# Antibody replacements against a Bastillevirus DUF7349 domain-containing protein

Target sequence: MLIGERVAGKVVATVLGQVTFNEKGEAEGLTDEQEQSLAHIGGFTYIAPEVKEEPKQKAAPKSKPKPAPKKGE

Starting antibody Fv: VH: QITLKESGPTLVKPTQTLTLTCTFSGFSLTSLNIGVSWIRQPPGKALEWLASIFGYDKKEYNPSLKSRLTVTKDTSKNQVVLTMTNMDPVDTATYYCARYYNMAFDYWGQGTLVTVSS VL: DIQMTQSPSSLSTSVGDRVTITCRASQDVSYLLAWYQQKPGKAPKLLIYDASKLQSGVASRFSGSGSGTDFTFTISSLQPEDVATYFCQQSLNWPFTFGQGTKLEIK

Backbone model:
């Protein structure tokens, strides 16, 4: 997801053409590769897609020292 | 080292077609985040953006001049070509090519003065 | 089209003085504004992008501020080599448009 908070609700002329940012500042109509290609622009922030891991089934919860998966920026 | 240089005729007669070539080095126009643009400056006047060409051959033109302008690229030669039809004395200007990166024109050629007169 | 209007059109001041130039956009361009320096017979040089960010290799005496429609360019202490014309440019929408320029001279 590409975020441009300061251009929320605007259409911006970029090297990819016109990019619309919704009222939340989210870029619309771009592929993930295209969003990454604009991430260098000041005021734009690229947030990588969240990766979901399949939960494991357990008969009862156990206290195990297991680091929770971390979502990086 | 990023450089750009304009080449082409310096004197053009009214109604003729102007063809200018921008030859650049230090970057490639195959990248999604870079463009090359043509910008002109009549003597003593403001800069006027003419056209841009970006990665994957995306093009944008100044609407006031769009019917007269064509921009193309040859990425293997690091060249961008501007064609402007039906030249008039009011089109006398210094013509620049410039790299567009990060929402600004960060590197410019030296410019070439094109005079349009009979 | 977004019109960019600069003030003043020219000014003359002394080495070491603080210089302020303003740029007004005819509509909200957010922070997408750049400042260029152009010396006689030379191409423009990018000084400031994103309204306030200094381009690499540019002296720290140059700065920019503002957002929306009103922008300011400042030279904190004028040097002899700063004699030039200065332009603003909006990059929100096509056509990209430039201010008419401010010619800066030393007394």
């Amino acid at each position: 997801m590409l975020i441009g908070e300061r251009v929320a609700g605007k259409v911006v002329a970029t090297v990819l053409g016109q990019v619309t940012f919704n009222e939340k500042g989210e870029a619309e109509g771009l592929t993930d590769e295209q969003e990454q290609s604009l991430a260098h622009i000041g005021g734009f922030t690229y947030i990588a897609p969240e990766v979901k891991e399949e939960p494991k089934q357990k008969a009862a919860p156990k206290s195990k020292p297991k680091p929770a998966p971390k979502k990086g920026e | 080292q990023i450089t750009l240089k304009e080449s082409g005729p310096t004197l053009v007669k009214p109604t003729q077609t102007l063809t200018l070539t921008c030859t650049f080095s230090g970057f490639s126009l195959t990248s999604l985040n870079i463009g090359v643009s043509w910008i002109r400056q009549p003597p003593g006047k403001a800069l006027e953006w003419l056209a841009s060409i970006f990665g994957y051959d995306k093009k944008e033109y100044n609407p006031s001049l769009k019917s007269r302008l064509t921009v193309t690229k040859d990425t293997s030669k690091n060249q961008v070509v501007l064609t402007m039809t039906n030249m008039d004395p009011v089109d006398t200007a210094t013509y620049y090519c410039a790299r567009y990166y990060n929402m600004a024109f960060d590197y410019w050629g030296q410019g070439t003065l094109v005079t349009v007169s009979s | 089209d977004i019109q960019m209007t600069q003030s003043p059109s020219s000014l003359s001041t002394s080495v070491g003085d603080r210089v302020t130039i303003t740029c007004r956009a005819s509509q909200d361009v957010s922070y997408l504004l750049a400042w260029y320096q152009q010396k006689p017979g030379k191409a423009p040089k990018l000084l400031i992008y994103d309204a306030s960010k200094l381009q690499s290799g540019v002296a720290s005496r140059f700065s920019g501020s503002g957002s929306g429609t009103d922008f300011t360019f400042t030279i904190s202490s004028l040097q002899p080599e700063d004699v030039a014309t200065y332009f603003c440019q909006q990059s929100l929408n096509w056509p990209f448009t430039f201010g008419q320029g401010t010619k800066l001279e030393i007394k």

The site on this DUF7349 protein includes a strand from Lys10 to Ala13, loops around Arg6, Val15 and His40–Phe44, and a helix bearing Glu33 and Ser37. Target residues have no prefix. H: and L: mark the antibody's heavy and light chains, each numbered sequentially.

All structures and outcomes here come from a prediction model, and none has been measured. Each step modifies the current lead, the best design so far.

## Step 1: H:Asn33Leu and H:Tyr100Ile

H:Asn33 rests against His40, and H:Tyr100 against Val15. What happens when both become aliphatic?

Result: Predicted affinity falls, and the pair is dropped. H:Leu33 still meets His40, but H:Ile100 has no lasting contact. Although H:Met103 gains Thr14 and Val15, other heavy-chain contacts with Ser37, His40 and Gly42 disappear, suggesting a shift in the loops.

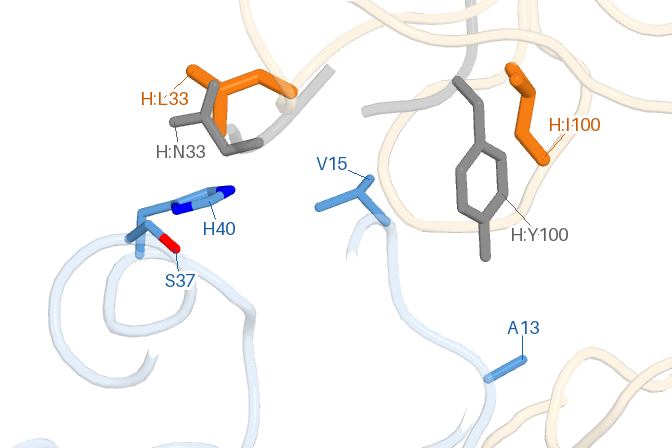
H:Asn33Leu and H:Tyr100Ile near Val15 and His40, with old side chains gray, new ones orange and target residues blue. Each close-up shows one of several predicted models, with close polar atoms joined by dashes; the discussion ignores those that don't recur across predictions.

## Step 2: L:Asn93Trp

In CDR-L3, L:Asn93 hydrogen-bonds to the Val11 backbone. How does a large ring compare?

Result: Computed binding holds level, so asparagine stays. Tryptophan covers Val11, Val12, Ala13 and Gln18, perhaps only offsetting the loss of the hydrogen bond and of L:Leu92's contact with Val12.

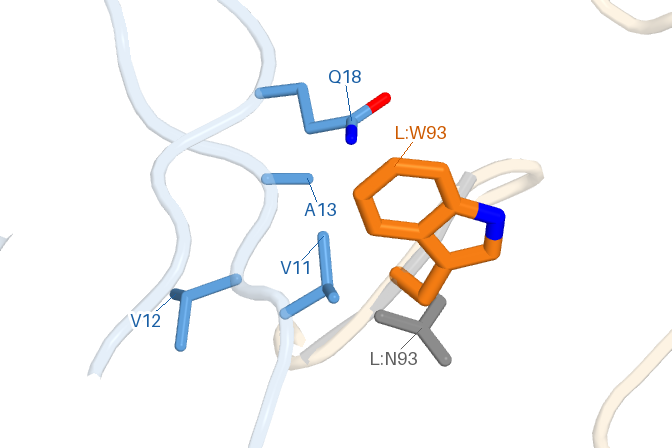
L:Asn93Trp beside Val11, Val12, Ala13 and Gln18.

## Step 3: H:Asn102Asp

H:Asn102 in CDR-H3 touches His40 and hydrogen-bonds to the Gly42 backbone. What does a negative charge do?

Result: The modelled interaction is about as strong, and the current lead stands. Aspartate trades His40 for Ile41 and keeps the bond, plausibly because its shape resembles asparagine's.

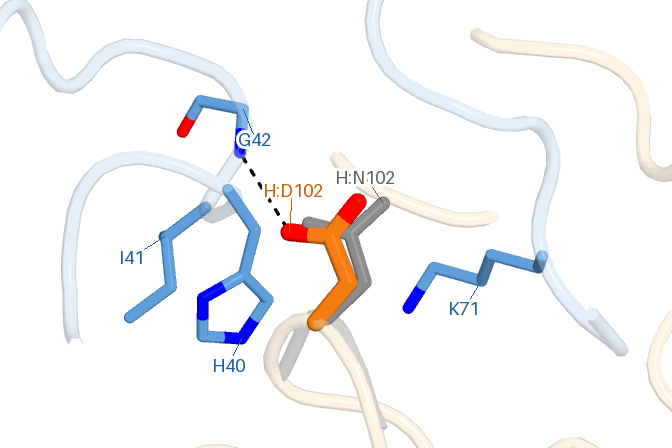
H:Asn102Asp near His40, Ile41 and Gly42, with the old binder overlaid on the new pose.

## Step 4: H:Lys58Val and L:Leu92Tyr

H:Lys58 grazes Leu16 and Gly17, while L:Leu92 lies against Lys10 and Val12 and shares a backbone hydrogen bond with Ala13. How do valine and tyrosine fare?

Result: The pair is predicted to diminish binding and is discarded. Valine remains peripheral. Tyrosine keeps Val12 and Ala13 but exchanges Lys10 for Val7, and L:Asn93 loses its Val11 bond, possibly reflecting a poorer fit along the strand.

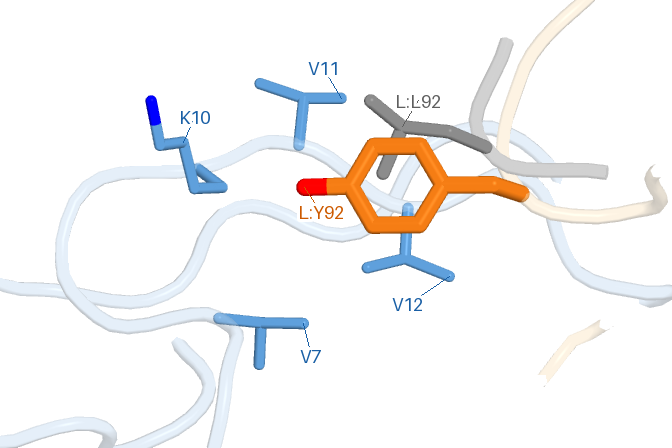
L:Leu92Tyr among Val7, Lys10, Val11 and Val12.

## Step 5: L:Tyr31Thr

L:Tyr31 in CDR-L1 lies against Arg6 and Gly42, hydrogen-bonding to the latter's backbone. What follows from a smaller hydroxyl-bearing residue?

Result: Computed binding goes down, so tyrosine remains. Threonine touches and hydrogen-bonds to Arg6, which also gains a salt bridge with L:Asp50. These additions apparently cannot make up for losing Gly42.

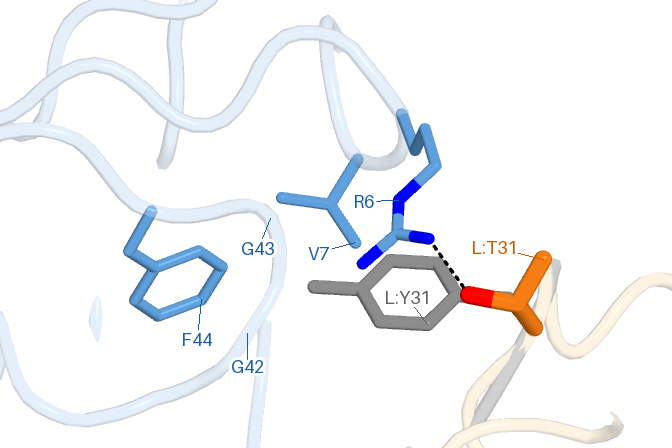
L:Tyr31Thr with Arg6 and Gly42–Phe44.

## Step 6: L:Trp94Phe

L:Trp94 sits against Ala13, Gly17 and Gln18. Does ring size matter here?

Result: Predicted affinity rises, and L:Phe94 joins the current lead. It touches the same three residues, so contacts alone do not explain the gain. The smaller ring may simply fit more easily.

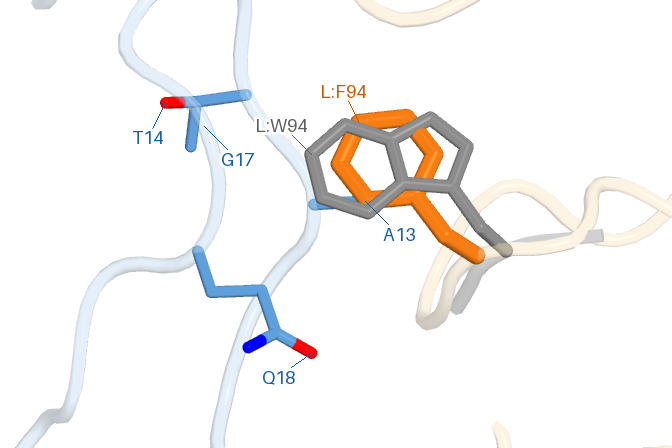
L:Trp94Phe beside Ala13, Gly17 and Gln18.

## Step 7: H:Tyr56Ser and L:Asn93Ser

H:Tyr56 in CDR-H2 contacts Leu16 and Gln34, and L:Asn93 bonds to the Val11 backbone. What if both become serine?

Result: The modelled interaction gets stronger, and both are carried forward. H:Ser56 hydrogen-bonds to the Val15 backbone, while L:Ser93 only brushes Val11 and Ala13. Less bulk may suit the Val15 loop, though neither replacement can be credited alone.

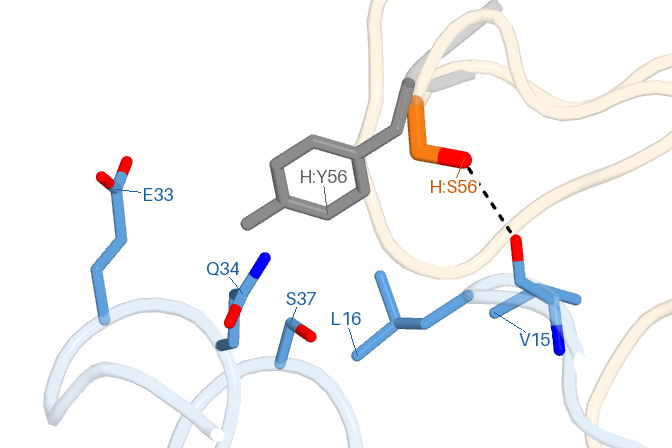
H:Tyr56Ser near Val15, Leu16 and Gln34.

## Step 8: H:Glu60His and H:Met103Trp

H:Glu60 skims Gly17 and Gln18, and H:Met103 leans on Ile41. How do rings behave at these positions?

Result: By the model, this variant is much less likely to bind, and it is set aside. Histidine meets Gly17, while tryptophan reaches Val12, Thr14, Ile41 and Phe44 and bonds to the Gly42 backbone. However, H:Lys58 loses Gly17 and H:Tyr101 loses His40, so the added bulk may displace neighbours.

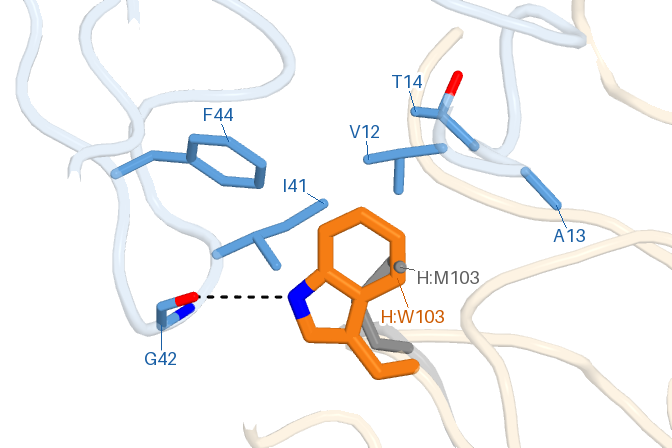
H:Met103Trp among Val12, Thr14, Ile41, Gly42 and Phe44.

## Step 9: H:Asn102Met

In the current lead, H:Asn102 rests on His40. What does a flexible, nonpolar side chain change?

Result: Predicted affinity hardly moves, and asparagine is retained. Methionine makes only glancing contact with His40 and Ile41, suggesting that this side chain contributes little.

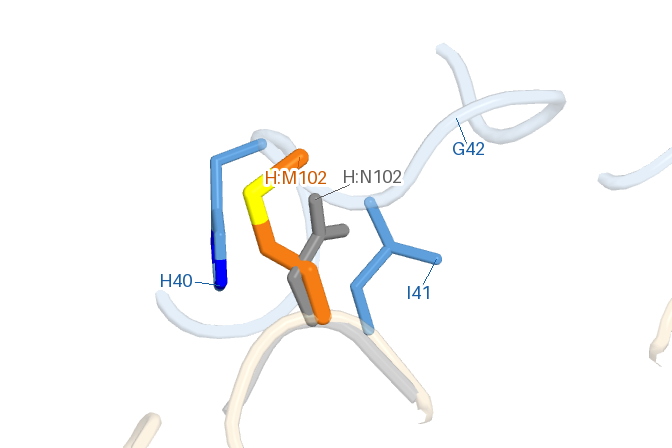
H:Asn102Met beside His40, Ile41 and Gly42.

## Step 10: L:Tyr31Trp and L:Leu32Phe

L:Tyr31 engages Arg6 and Gly42, while L:Leu32 scarcely reaches Val7 and Val12. What comes of enlarging both?

Result: Computed binding goes down sharply, and neither is kept. Tryptophan preserves tyrosine's contacts and adds Gly43 and Phe44, and phenylalanine meets Ile41 and Phe44. L:Leu92 loses Lys10, hinting at crowding, but the contacts do not explain so large a drop.

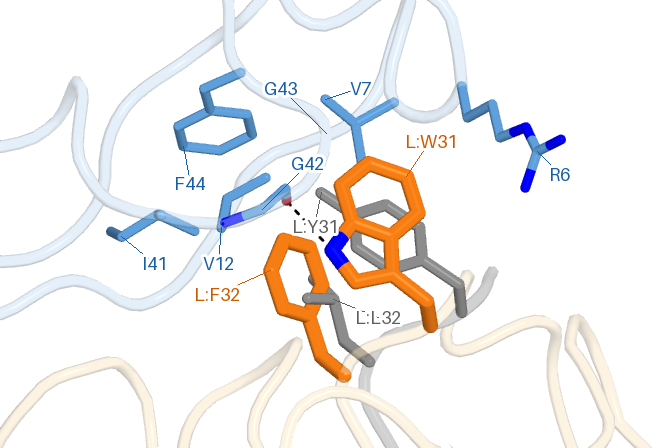
L:Tyr31Trp and L:Leu32Phe near Arg6 and Ile41–Phe44.

## Step 11: H:Phe54Asp and H:Asn102Met

H:Phe54 presses on Val15, and H:Asn102 on His40. How do aspartate and methionine perform together?

Result: The modelled interaction gets weaker, leaving the current lead in place. Both positions keep their partners and H:Leu32 gains Leu16, but H:Ser56 loses its Val15 bond. Since methionine alone is neutral, the likely cost is putting a charge in place of a ring beside nonpolar Val15.

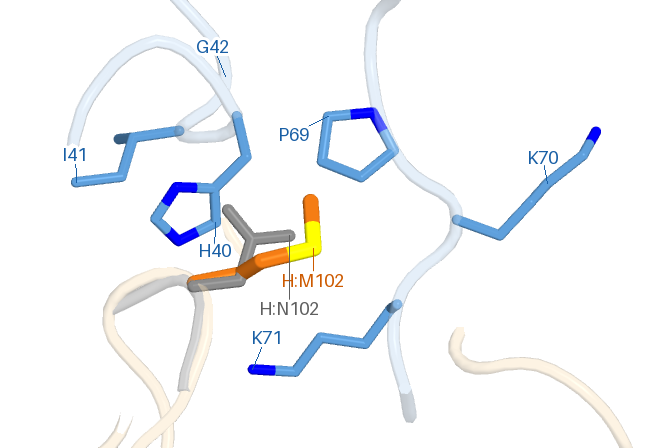
H:Asn102Met with His40–Gly42 and Pro69–Lys71.

## Step 12: H:Tyr100Leu and L:Tyr31Glu

H:Tyr100 touches Val15, and L:Tyr31 spans Arg6 and Gly42. What is the effect of replacing both tyrosines?

Result: Predicted affinity falls steeply, so both tyrosines stay. Leucine keeps Val15, but glutamate merely grazes Gly42 and Gly43. H:Asn33 and H:Tyr101 lose His40, and H:Lys58 loses Gly17, suggesting that the interface loosens broadly.

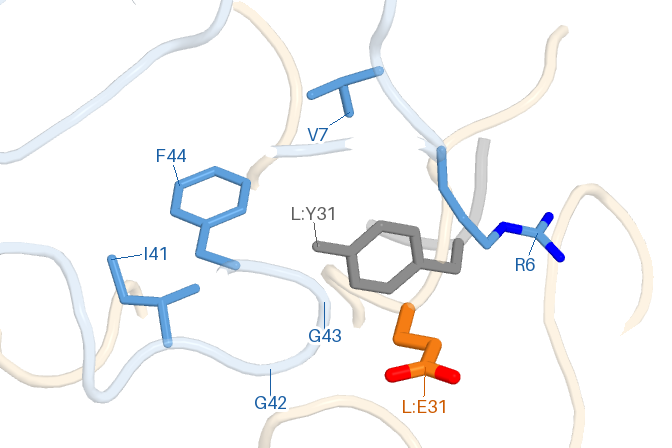
L:Tyr31Glu near Arg6, Gly42 and Gly43.

## Step 13: H:Ser56Asp and L:Asp50Gly

H:Ser56 bonds to the Val15 backbone, while L:Asp50 lightly touches Gly42. What if one position gains a carboxylate and the other loses one?

Result: Computed binding is essentially unchanged, and the pair is not adopted. H:Asp56 only brushes Val15 and Leu16, glycine has no stable contact, and H:Asn33 gains Ser37. Serine's hydrogen bond therefore seems dispensable.

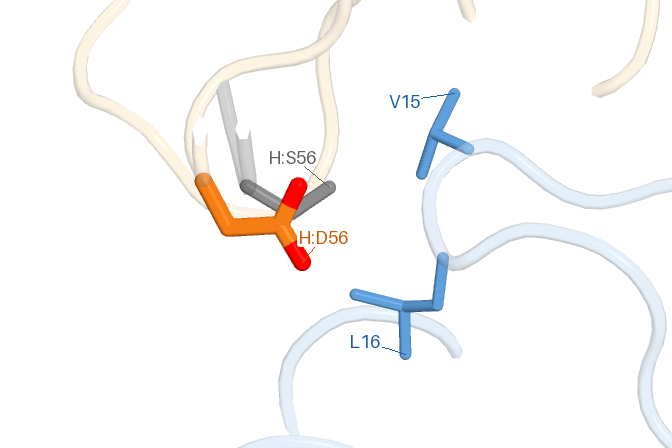
H:Ser56Asp beside Val15 and Leu16.

## Step 14: H:Phe54Tyr and H:Asn102Tyr

H:Phe54 meets Val15, and H:Asn102 meets His40. How does tyrosine do at both?

Result: The model makes this variant less likely to bind, and it is dropped. Both partners are retained, so the contacts offer no explanation, and either replacement could be responsible.

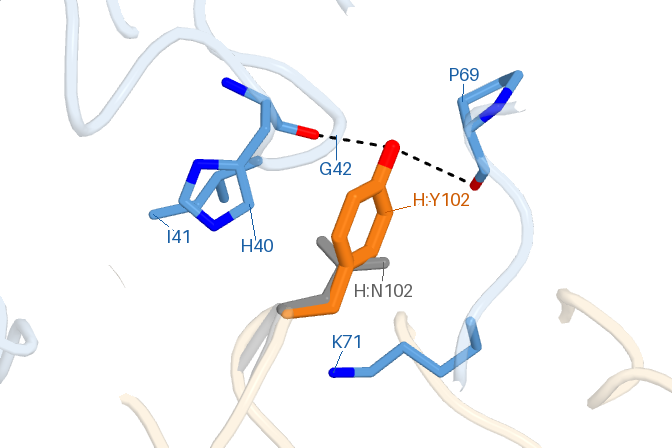
H:Asn102Tyr near His40, Ile41 and Gly42, with the old binder overlaid on the new pose.

## Step 15: H:Ser56Arg and L:Leu32Lys

H:Ser56 bonds to the Val15 backbone, and L:Leu32 skims Val7 and Val12. What do two long, positive side chains bring?

Result: They are predicted to diminish binding greatly and are discarded. Arginine forms a salt bridge with Glu33, lysine bonds to the Gly42 backbone, and L:Ser67 bonds to Arg6. Yet L:Tyr31 loses Gly42 and L:Leu92 loses Lys10, so the new polar links may displace more useful contacts.

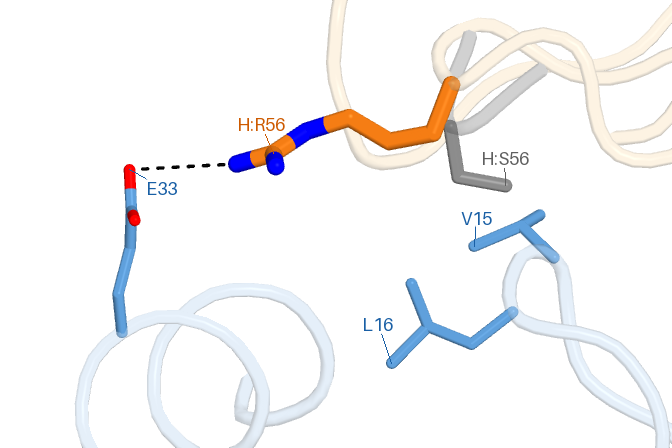
H:Ser56Arg with Val15, Leu16 and Glu33.

## Step 16: H:Asn33Ser and L:Phe96Trp

H:Asn33 lies against His40, and L:Phe96 against Ala13. What happens when the first shrinks and the second grows?

Result: The pair is predicted to boost binding and enters the current lead. Serine trades His40 for a hydrogen bond to the Ser37 backbone, while tryptophan stays on Ala13. The new bond, fuller coverage of alanine, or both may account for the gain.

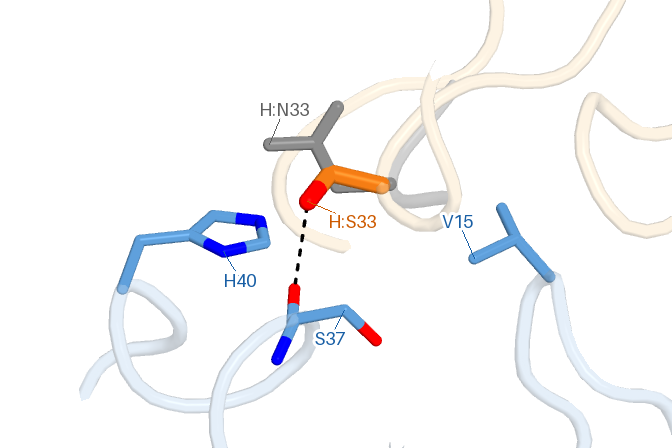
H:Asn33Ser near Val15, Ser37 and His40.

## Step 17: H:Asn102Ser and L:Ala51Glu

H:Asn102 touches His40, whereas L:Ala51 has no regular target partner. How do serine and glutamate compare?

Result: Predicted affinity stays about the same, and neither is taken forward. Serine just grazes His40, Ile41 and Gly42, and glutamate finds no partner, suggesting that little depends on either side chain.

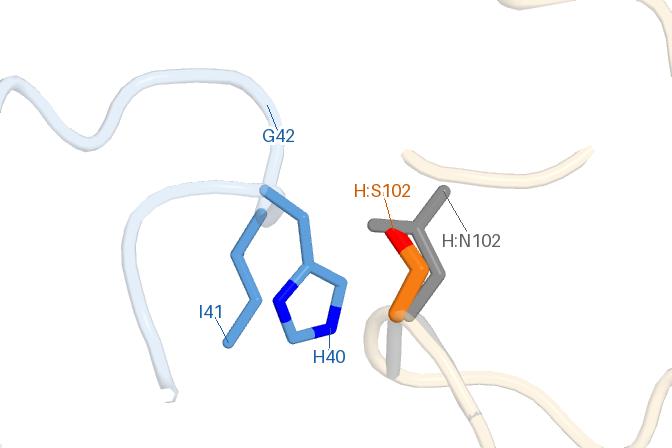
H:Asn102Ser beside His40, Ile41 and Gly42.

## Which design ranks highest?

The design from step 16 carries H:Asn33Ser, H:Tyr56Ser, L:Asn93Ser, L:Trp94Phe and L:Phe96Trp. Its modelled interaction is far stronger than the starting antibody's, and its interface is predicted with confidence.

Final sequence: VH: QITLKESGPTLVKPTQTLTLTCTFSGFSLTSLSIGVSWIRQPPGKALEWLASIFGSDKKEYNPSLKSRLTVTKDTSKNQVVLTMTNMDPVDTATYYCARYYNMAFDYWGQGTLVTVSS VL: DIQMTQSPSSLSTSVGDRVTITCRASQDVSYLLAWYQQKPGKAPKLLIYDASKLQSGVASRFSGSGSGTDFTFTISSLQPEDVATYFCQQSLSFPWTFGQGTKLEIK

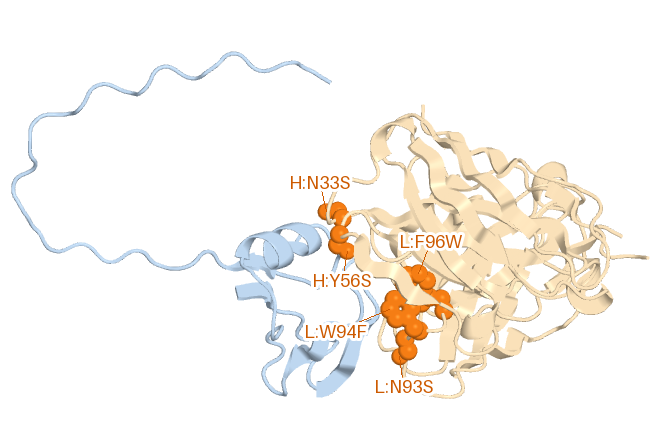
The final complex, with the target pale blue, the binder pale orange and side chains that differ from the start as orange spheres.

## What does this target want from a binder?

On the light chain, the predictions favor L:Tyr31 spanning Arg6 and Gly42, and nonpolar side chains along the strand: L:Leu92 on Lys10 and Val12, with L:Phe94 and L:Trp96 on Ala13. L:Asp28 adds a salt bridge to Lys10.

On the heavy chain, they favor the rings of H:Phe54 and H:Tyr100 around Val15, H:Tyr101 on His40, and flexible H:Met103 on Ile41, with H:Leu32 against the helix. Small, polar H:Ser33 and H:Ser56 reach the target's backbone, though each arrives as part of a pair. H:Asn102 can give way to aspartate, methionine or serine with little predicted effect.

The predictions argue against a negative charge in place of H:Phe54 and against shortening L:Tyr31. Paired replacements also counsel caution over extra bulk at H:Met103, L:Tyr31 or L:Leu32, and over long positive side chains at H:Ser56 or L:Leu32. Several such variants gain contacts while losing established ones, and their computed binding goes down sharply.